The target is Cmr5, a protein associated with the type III-B CRISPR RAMP module, from Cyanophyceae. The site considered here is mostly helical, with a mixture of aromatic, aliphatic and polar side chains.

Target sequence: MSLSAHEHIQEYLKTYKKQKLDKNDLTAVLRLSQHLRVFGLLSAVGYLNQANAQDNNEVRKRTVPVWESLLGQMVAVDKNQLSNKEELMTQIVEMTRNQPQEYMLNWRKSLLLANHWNFWARAYQED

The starting design, a 72-residue minibinder: SAAEALRVALEKLELVVEIARTQALTPREERRVRRLQRRAERSGSAARVEKGIDQIHAIILRVAKRPAERFD

Modelled complex:
Amino acid sequence: MSLSAHEHIQEYLKTYKKQKLDKNDLTAVLRLSQHLRVFGLLSAVGYLNQANAQDNNEVRKRTVPVWESLLGQMVAVDKNQLSNKEELMTQIVEMTRNQPQEYMLNWRKSLLLANHWNFWARAYQED
Amino acid sequence: SAAEALRVALEKLELVVEIARTQALTPREERRVRRLQRRAERSGSAARVEKGIDQIHAIILRVAKRPAERFD
């Protein structure tokens, strides 16, 4: 779990051409933790997949890349290929129908993963 | 066995209803989920319970696609 979070933070940084996580990245992780506790995993994946005119929303722009990266790690079949937001929606929706126990476990896993990201983010944080 | 299949389906129904209740349901949607659950529980058939699960899941999917505006 910890090694996986470390590797996925490195992949996020590479993808977005960053050397360190900034304050907005850390805020996005904290928002994910809060959202998962209050509204749950399916709602978080729903946020990623909203089709509306607010795609240019500044909060959403700095939130979606972090949430997609973190949650994509959770369901990734291949560690080198994270699930994108559309694949996440498909996978989570299917779980809620056919394997609701698996959904509940993945919800708990997502909370733990967000905590691990927050922990490791300090190692990648700007001063 | 038919009895075991029904028990397993009812267990799944309970979890799917729990998932639905974590969503921001309107009062009308909450009432409909409750009604579908009760109908499925009274049906006595795993197949009819699974149909009830399908109906509740359709509500879950609709709600999950709605914007979560409170967070932004």

Nothing here is measured experimentally; all structures and binding outcomes are computational predictions. Each design is made from, and compared with, the best so far, called the working design. Edits are always to the binder.

## Design 1

Is Val16 to Tyr deleterious to binding?

Prediction: Yes, severely. Val16, in the binder's first helix, rests against target Pro100. With tyrosine there, the complex cannot be modelled reliably, so no contacts explain the loss. The starting design remains the working design.

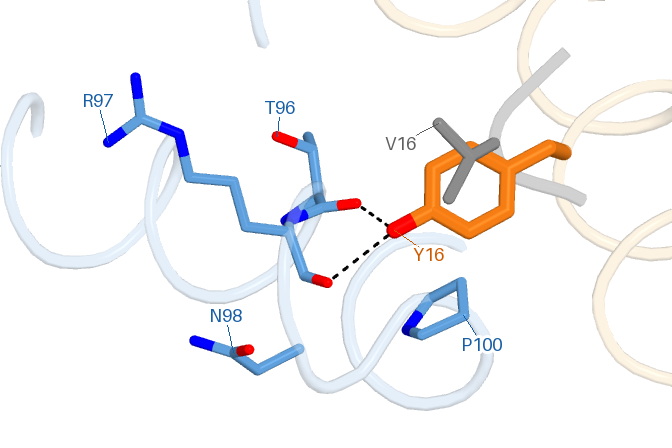
Val16 to Tyr near target Thr96, Arg97 and Pro100, with the old side chain gray, the new one orange and target residues blue. The close-ups each come from a single predicted structure, whose polar contacts are dashed; the text counts only contacts that most of the models share.

## Design 2

Is the Ala24 to Lys variant going to bind the target worse?

Prediction: No, about equally. Ala24, in a binder loop, has no steady partner. Lysine reaches target Phe39, but binder Arg70 loses that same ring, so the changes may cancel. The edit is set aside.

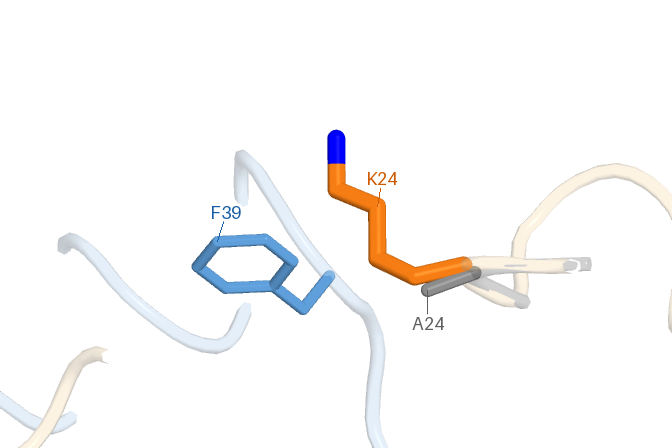
Ala24 to Lys beside target Phe39.

## Design 3

Does Asp54 to Gly, with Phe71 to Leu, hurt binding?

Prediction: Yes, it hurts greatly. In the binder's third helix, Asp54 forms a salt bridge with target Arg97, and Phe71 lies against target Arg31, His35 and Trp67. The variant has no dependable placement. Glycine removes the charge and may loosen the helix, but either edit could be responsible. Neither is kept.

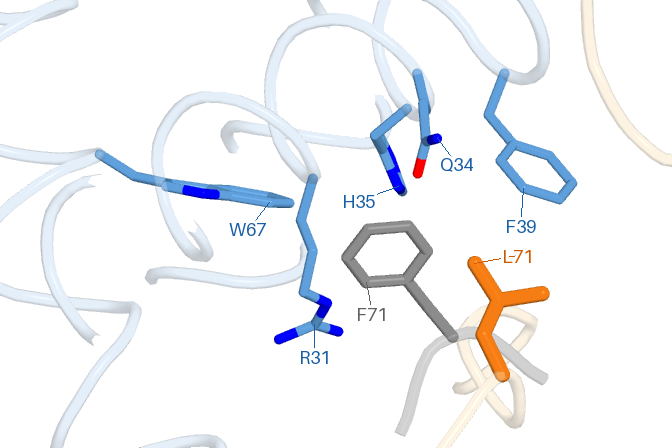
Phe71 to Leu near target Arg31, His35 and Trp67.

## Design 4

What happens to binding with Val16 to Tyr and Gln23 to Glu?

Prediction: It improves. Loop residue Gln23 only grazes the target, whereas Glu23 hydrogen-bonds to target Tyr103 and the backbone of target Leu41, Leu42 and Ser43. A carboxylate suits the exposed amide groups at the start of a helix. Tyr16 keeps valine's contact with target Pro100 and adds hydrogen bonds to target Arg97.

Since Tyr16 alone fares badly, Glu23 appears to make the difference, perhaps by anchoring the loop. Both edits enter the working design.

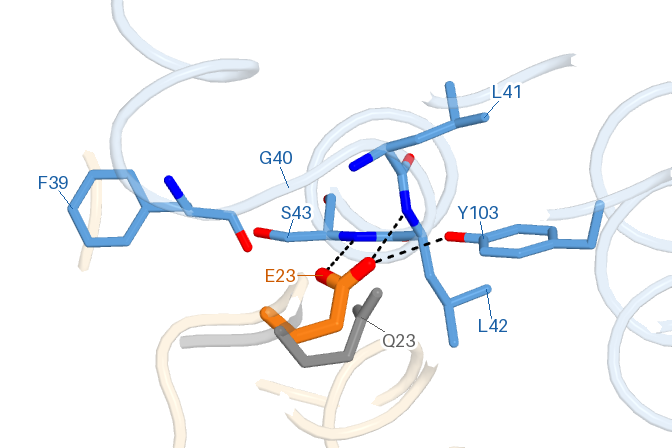
Gln23 to Glu near target Leu41, Leu42, Ser43 and Tyr103, with the old binder laid onto the new pose.

## Design 5

Consider Ile19 to Phe with His57 to Glu. Is it worth it?

Prediction: Probably not; binding is expected to fall sharply. Ile19, in the first helix, sits among target Pro100, Tyr103 and Met104. His57, in the third, hydrogen-bonds to target Thr96 and leans on target Arg97. No reliable complex emerges for the variant. Crowding by phenylalanine and loss of histidine's contacts are both plausible causes. Both edits are dropped.

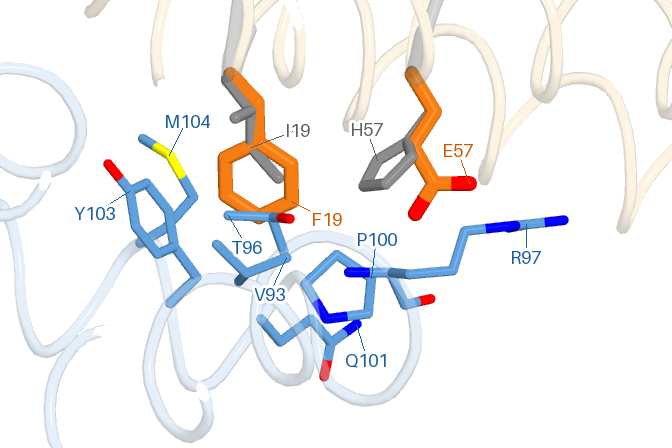
Ile19 to Phe and His57 to Glu, laid onto the earlier pose, near target Thr96, Arg97, Pro100 and Tyr103.

## Design 6

True or false: Pro67 to Asn with Phe71 to Ala makes a weaker binder.

Prediction: False, it makes a stronger one. Late in the third helix, Pro67 hardly reaches target Gln50, while Asn67 meets target Phe39. Ala71 gives up phenylalanine's contacts with target His35 and Phe39 but still touches target Tyr47. Binder Ala64 and Ala68 now meet target Ser43. Removing a proline and a bulky ring may let the helix settle closer, though neither edit is tested alone. Both are carried forward.

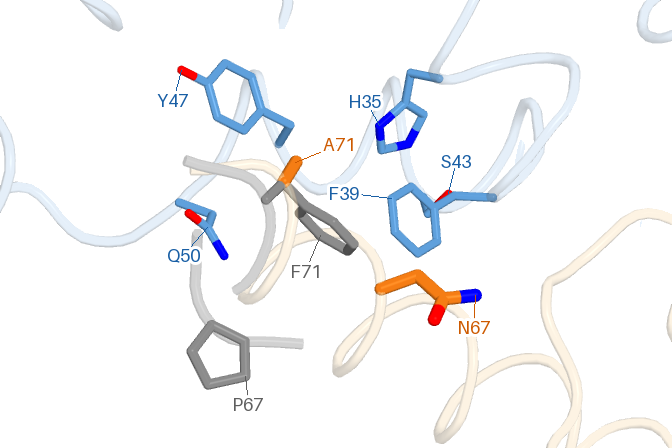
Pro67 to Asn and Phe71 to Ala near target His35, Phe39 and Tyr47.

## Design 7

Is Ala24 to Val deleterious to binding?

Prediction: No, it is neutral. Both side chains touch target Phe39, and valine's extra bulk finds no new partner. Binder Ala71 loses a backbone hydrogen bond to target Arg31 at little apparent cost. The working design keeps alanine.

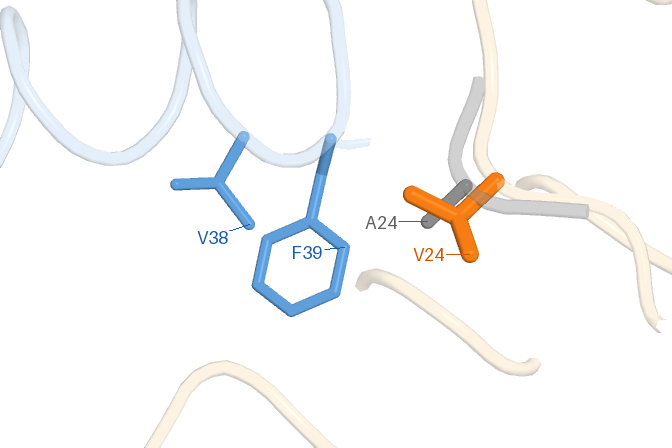
Ala24 to Val beside target Val38 and Phe39.

## Design 8

Is Ala24 to Lys, made in the present working design, going to bind worse?

Prediction: No, better. Alanine touches only target Phe39. Lysine also lies against target Val38, and its backbone hydrogen-bonds to that of target Phe39. No salt bridge appears, so its long hydrocarbon stem may matter more than its charge. The same edit is neutral in Design 2, which suggests that its value depends on the surrounding interface. Lys24 is kept.

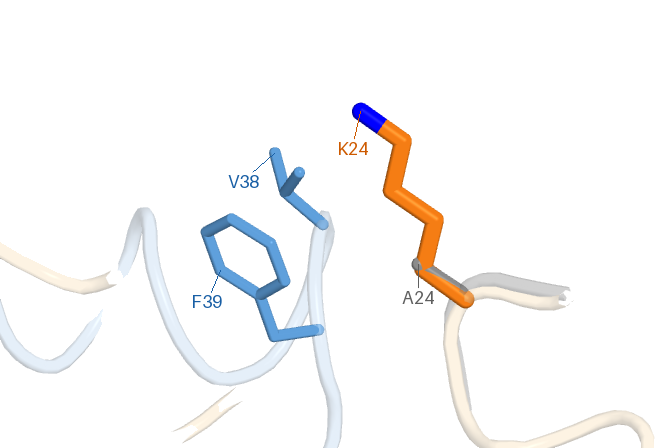
Ala24 to Lys beside target Val38 and Phe39.

## Design 9

Does Thr22 to Ile hurt binding?

Prediction: Yes, it hurts. At the end of the first helix, either residue contacts target Met104 and Trp107. With isoleucine, however, binder Glu23 loses target Gly40 and its bond to the target Leu42 backbone, and binder Lys24 loses target Val38. The larger side chain probably displaces the adjoining loop. Thr22 stays.

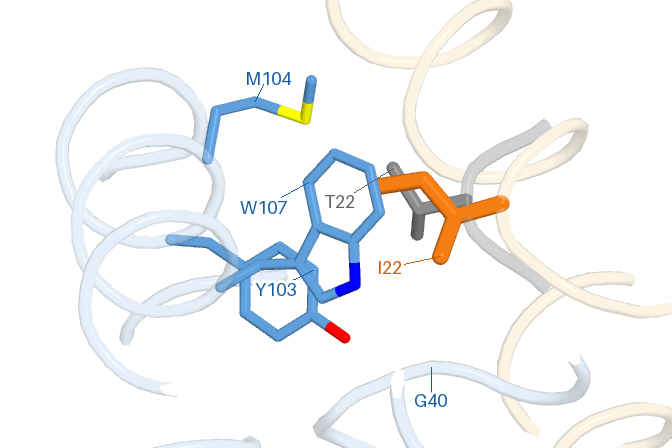
Thr22 to Ile near target Gly40, Met104 and Trp107.

## Design 10

What happens to binding if we go with Glu23 to Ser?

Prediction: It gets weaker. Glutamate hydrogen-bonds to the backbone of target Leu42 and Ser43, and to that serine's side chain. Ser23 merely brushes target Val38 and Phe39. Short and uncharged, it seems unable to cap the target helix, and new backbone bonds elsewhere do not compensate. Glu23 stays.

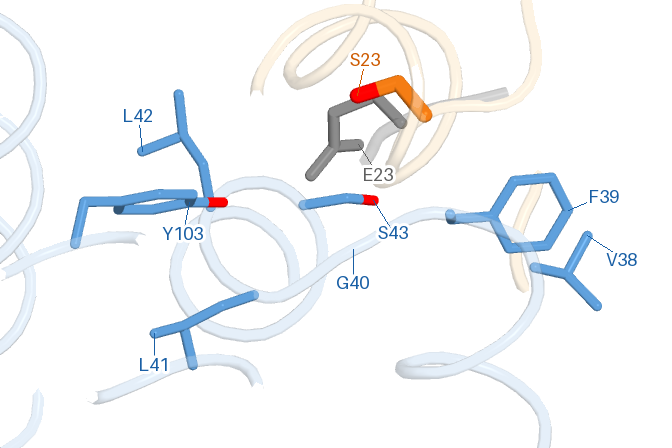
Glu23 to Ser near target Phe39, Gly40, Leu42 and Ser43.

## Design 11

Is Lys24 to Ile, together with His57 to Gln, worth making?

Prediction: Probably not; a large fall in binding is expected. Ile24 still touches target Val38 and Phe39 but lacks the backbone hydrogen bond. Gln57 exchanges histidine's packing and bond to target Thr96 for a bond to the target Arg97 backbone. Binder Glu23 also loses part of its hold. The damage cannot be assigned to one edit, and neither is kept.

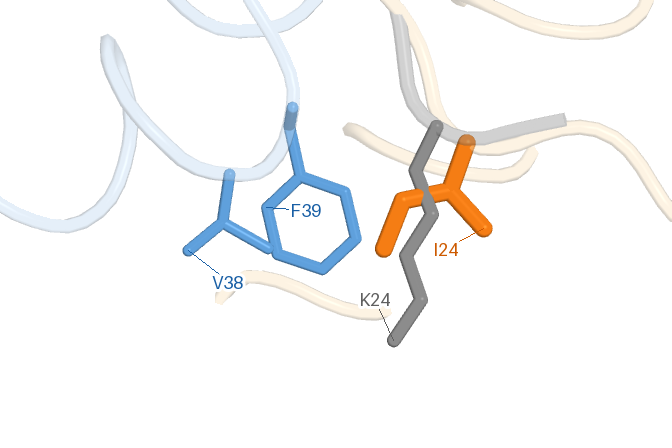
Lys24 to Ile beside target Val38 and Phe39.

## Design 12

True or false: Ala68 to His weakens binding.

Prediction: True, it becomes weaker. Ala68, in the third helix, fits against target Ser43, Gly46 and Tyr47. Histidine keeps these and adds target Gln50, but binder Ala71 loses target Tyr47 and binder Lys24 loses target Val38. The ring may prop the surfaces apart. Ala68 stays.

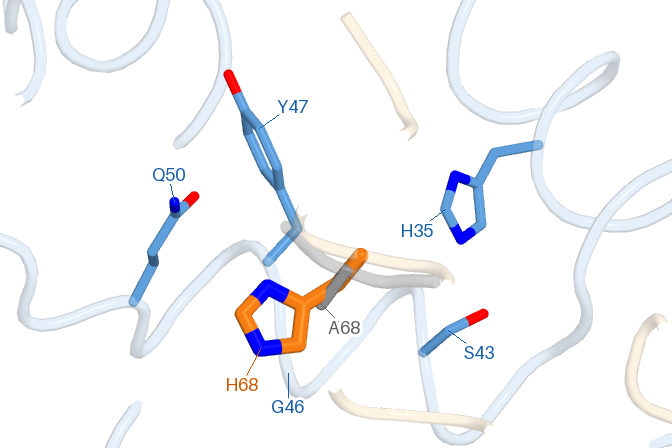
Ala68 to His near target Ser43, Gly46, Tyr47 and Gln50.

## Design 13

Is Glu18 to Trp, with His57 to Glu, deleterious to binding?

Prediction: Yes, highly deleterious. Glu18, in the first helix, rests on target Met104, and His57 engages target Thr96 and Arg97. The variant cannot be placed with confidence. Sharing Glu57 with Design 5 makes that edit a suspect, but the bulky tryptophan may contribute too. Both are discarded.

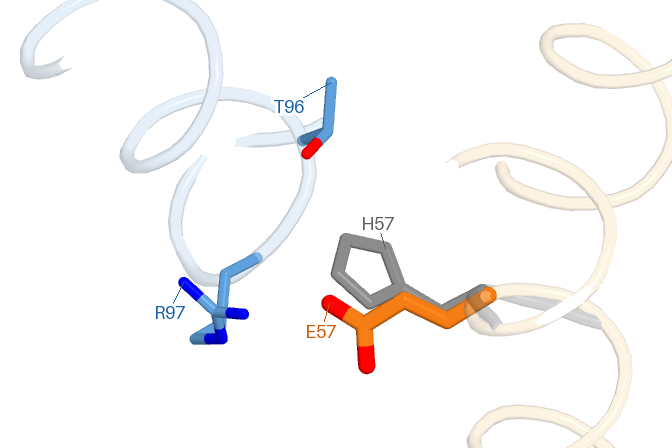
His57 to Glu, laid onto the earlier pose, beside target Thr96 and Arg97.

## Design 14

Is the variant with Leu15 to Gly and Glu23 to Phe going to bind worse?

Prediction: Yes, far worse. Leu15, in the first helix, covers target Pro100 and Gln101, while glycine scarcely reaches the proline. Phe23 lies against target Phe39 and Leu42 but cannot make glutamate's hydrogen bonds. Both losses plausibly matter, and the working design is unchanged.

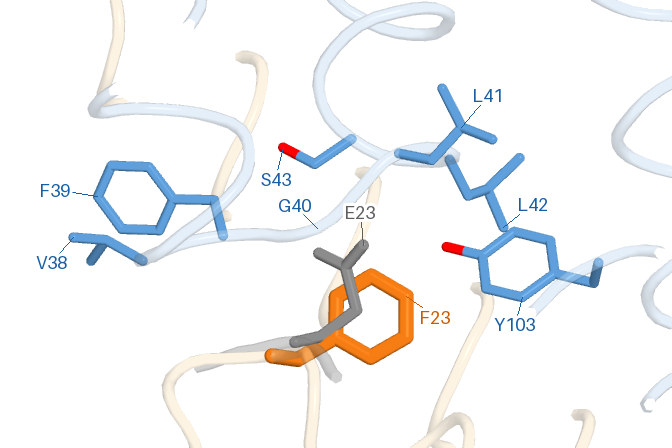
Glu23 to Phe near target Phe39, Leu42 and Ser43.

## Design 15

Does Tyr16 to Arg hurt binding?

Prediction: Yes, it hurts badly. Both residues touch target Pro100 and hydrogen-bond to the backbone of target Thr96 and Arg97, but arginine loses the packing against that threonine. So small a change hardly explains the size of the loss; repulsion from target Arg97 is one possible cause. Tyr16 stays.

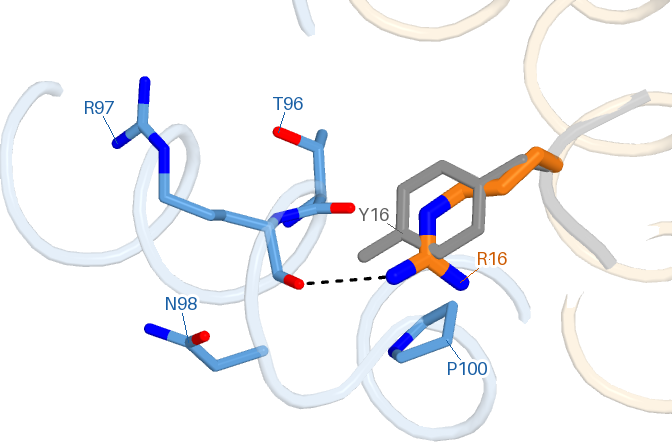
Tyr16 to Arg near target Thr96, Arg97 and Pro100.

## Design 16

What happens to binding with Asn67 to Tyr and Ala71 to Leu?

Prediction: It gets much weaker. Tyr67 touches target Phe39 as asparagine does, while Leu71 only skims target His35 and Tyr47, giving up alanine's closer fit to the latter. Binder Glu23 loses its bonds to the backbone of target Leu42 and Ser43. Added bulk at either position may shift the binder off that anchor. Neither edit is kept.

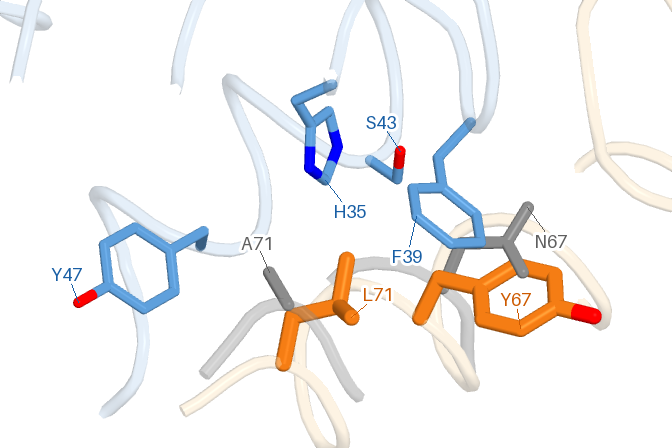
Asn67 to Tyr and Ala71 to Leu near target His35, Phe39 and Tyr47.

## What the target wants

The best overall is Design 8, predicted to bind far better than the start, with a confidently modelled interface. It carries Val16 to Tyr, Gln23 to Glu, Ala24 to Lys, Pro67 to Asn and Phe71 to Ala.

Final sequence: SAAEALRVALEKLELYVEIARTEKLTPREERRVRRLQRRAERSGSAARVEKGIDQIHAIILRVAKRNAERAD

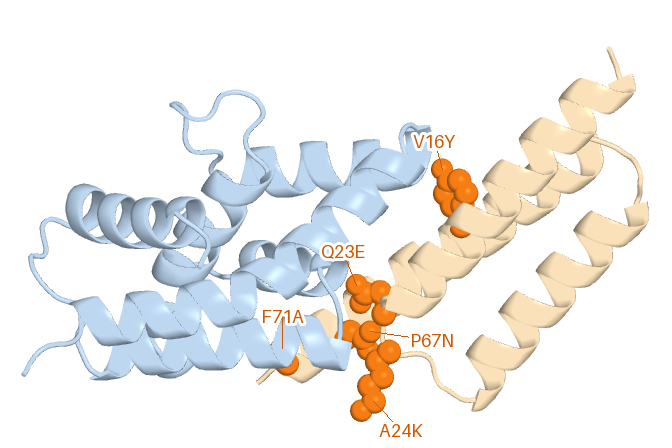
The final complex, with the target pale blue, the binder pale orange and side chains that differ from the start as orange spheres.

The predictions favor a binder loop anchored by a carboxylate, Glu23, at target Leu42 and Ser43, with the long Lys24 lying along target Val38 and Phe39. In the first helix, they favor hydrophobic Leu15 and Ile19 around target Pro100, compact Thr22 against target Met104 and Trp107, and, when Glu23 is present, Tyr16 bonding to the backbone of target Thr96 and Arg97.

In the third helix, they favor retaining His57 at target Thr96, although it is never edited alone. Small residues at binder positions 64, 67, 68 and 71 lie close to target Phe39, Ser43 and Tyr47, and the binder's terminal Asp72 pairs with target Arg31.

The predictions disfavor arginine at binder position 16, loss of the carboxylate at 23, and extra bulk at 22 or late in the third helix, where a larger residue can keep its own contacts while costing the loop some of its hold.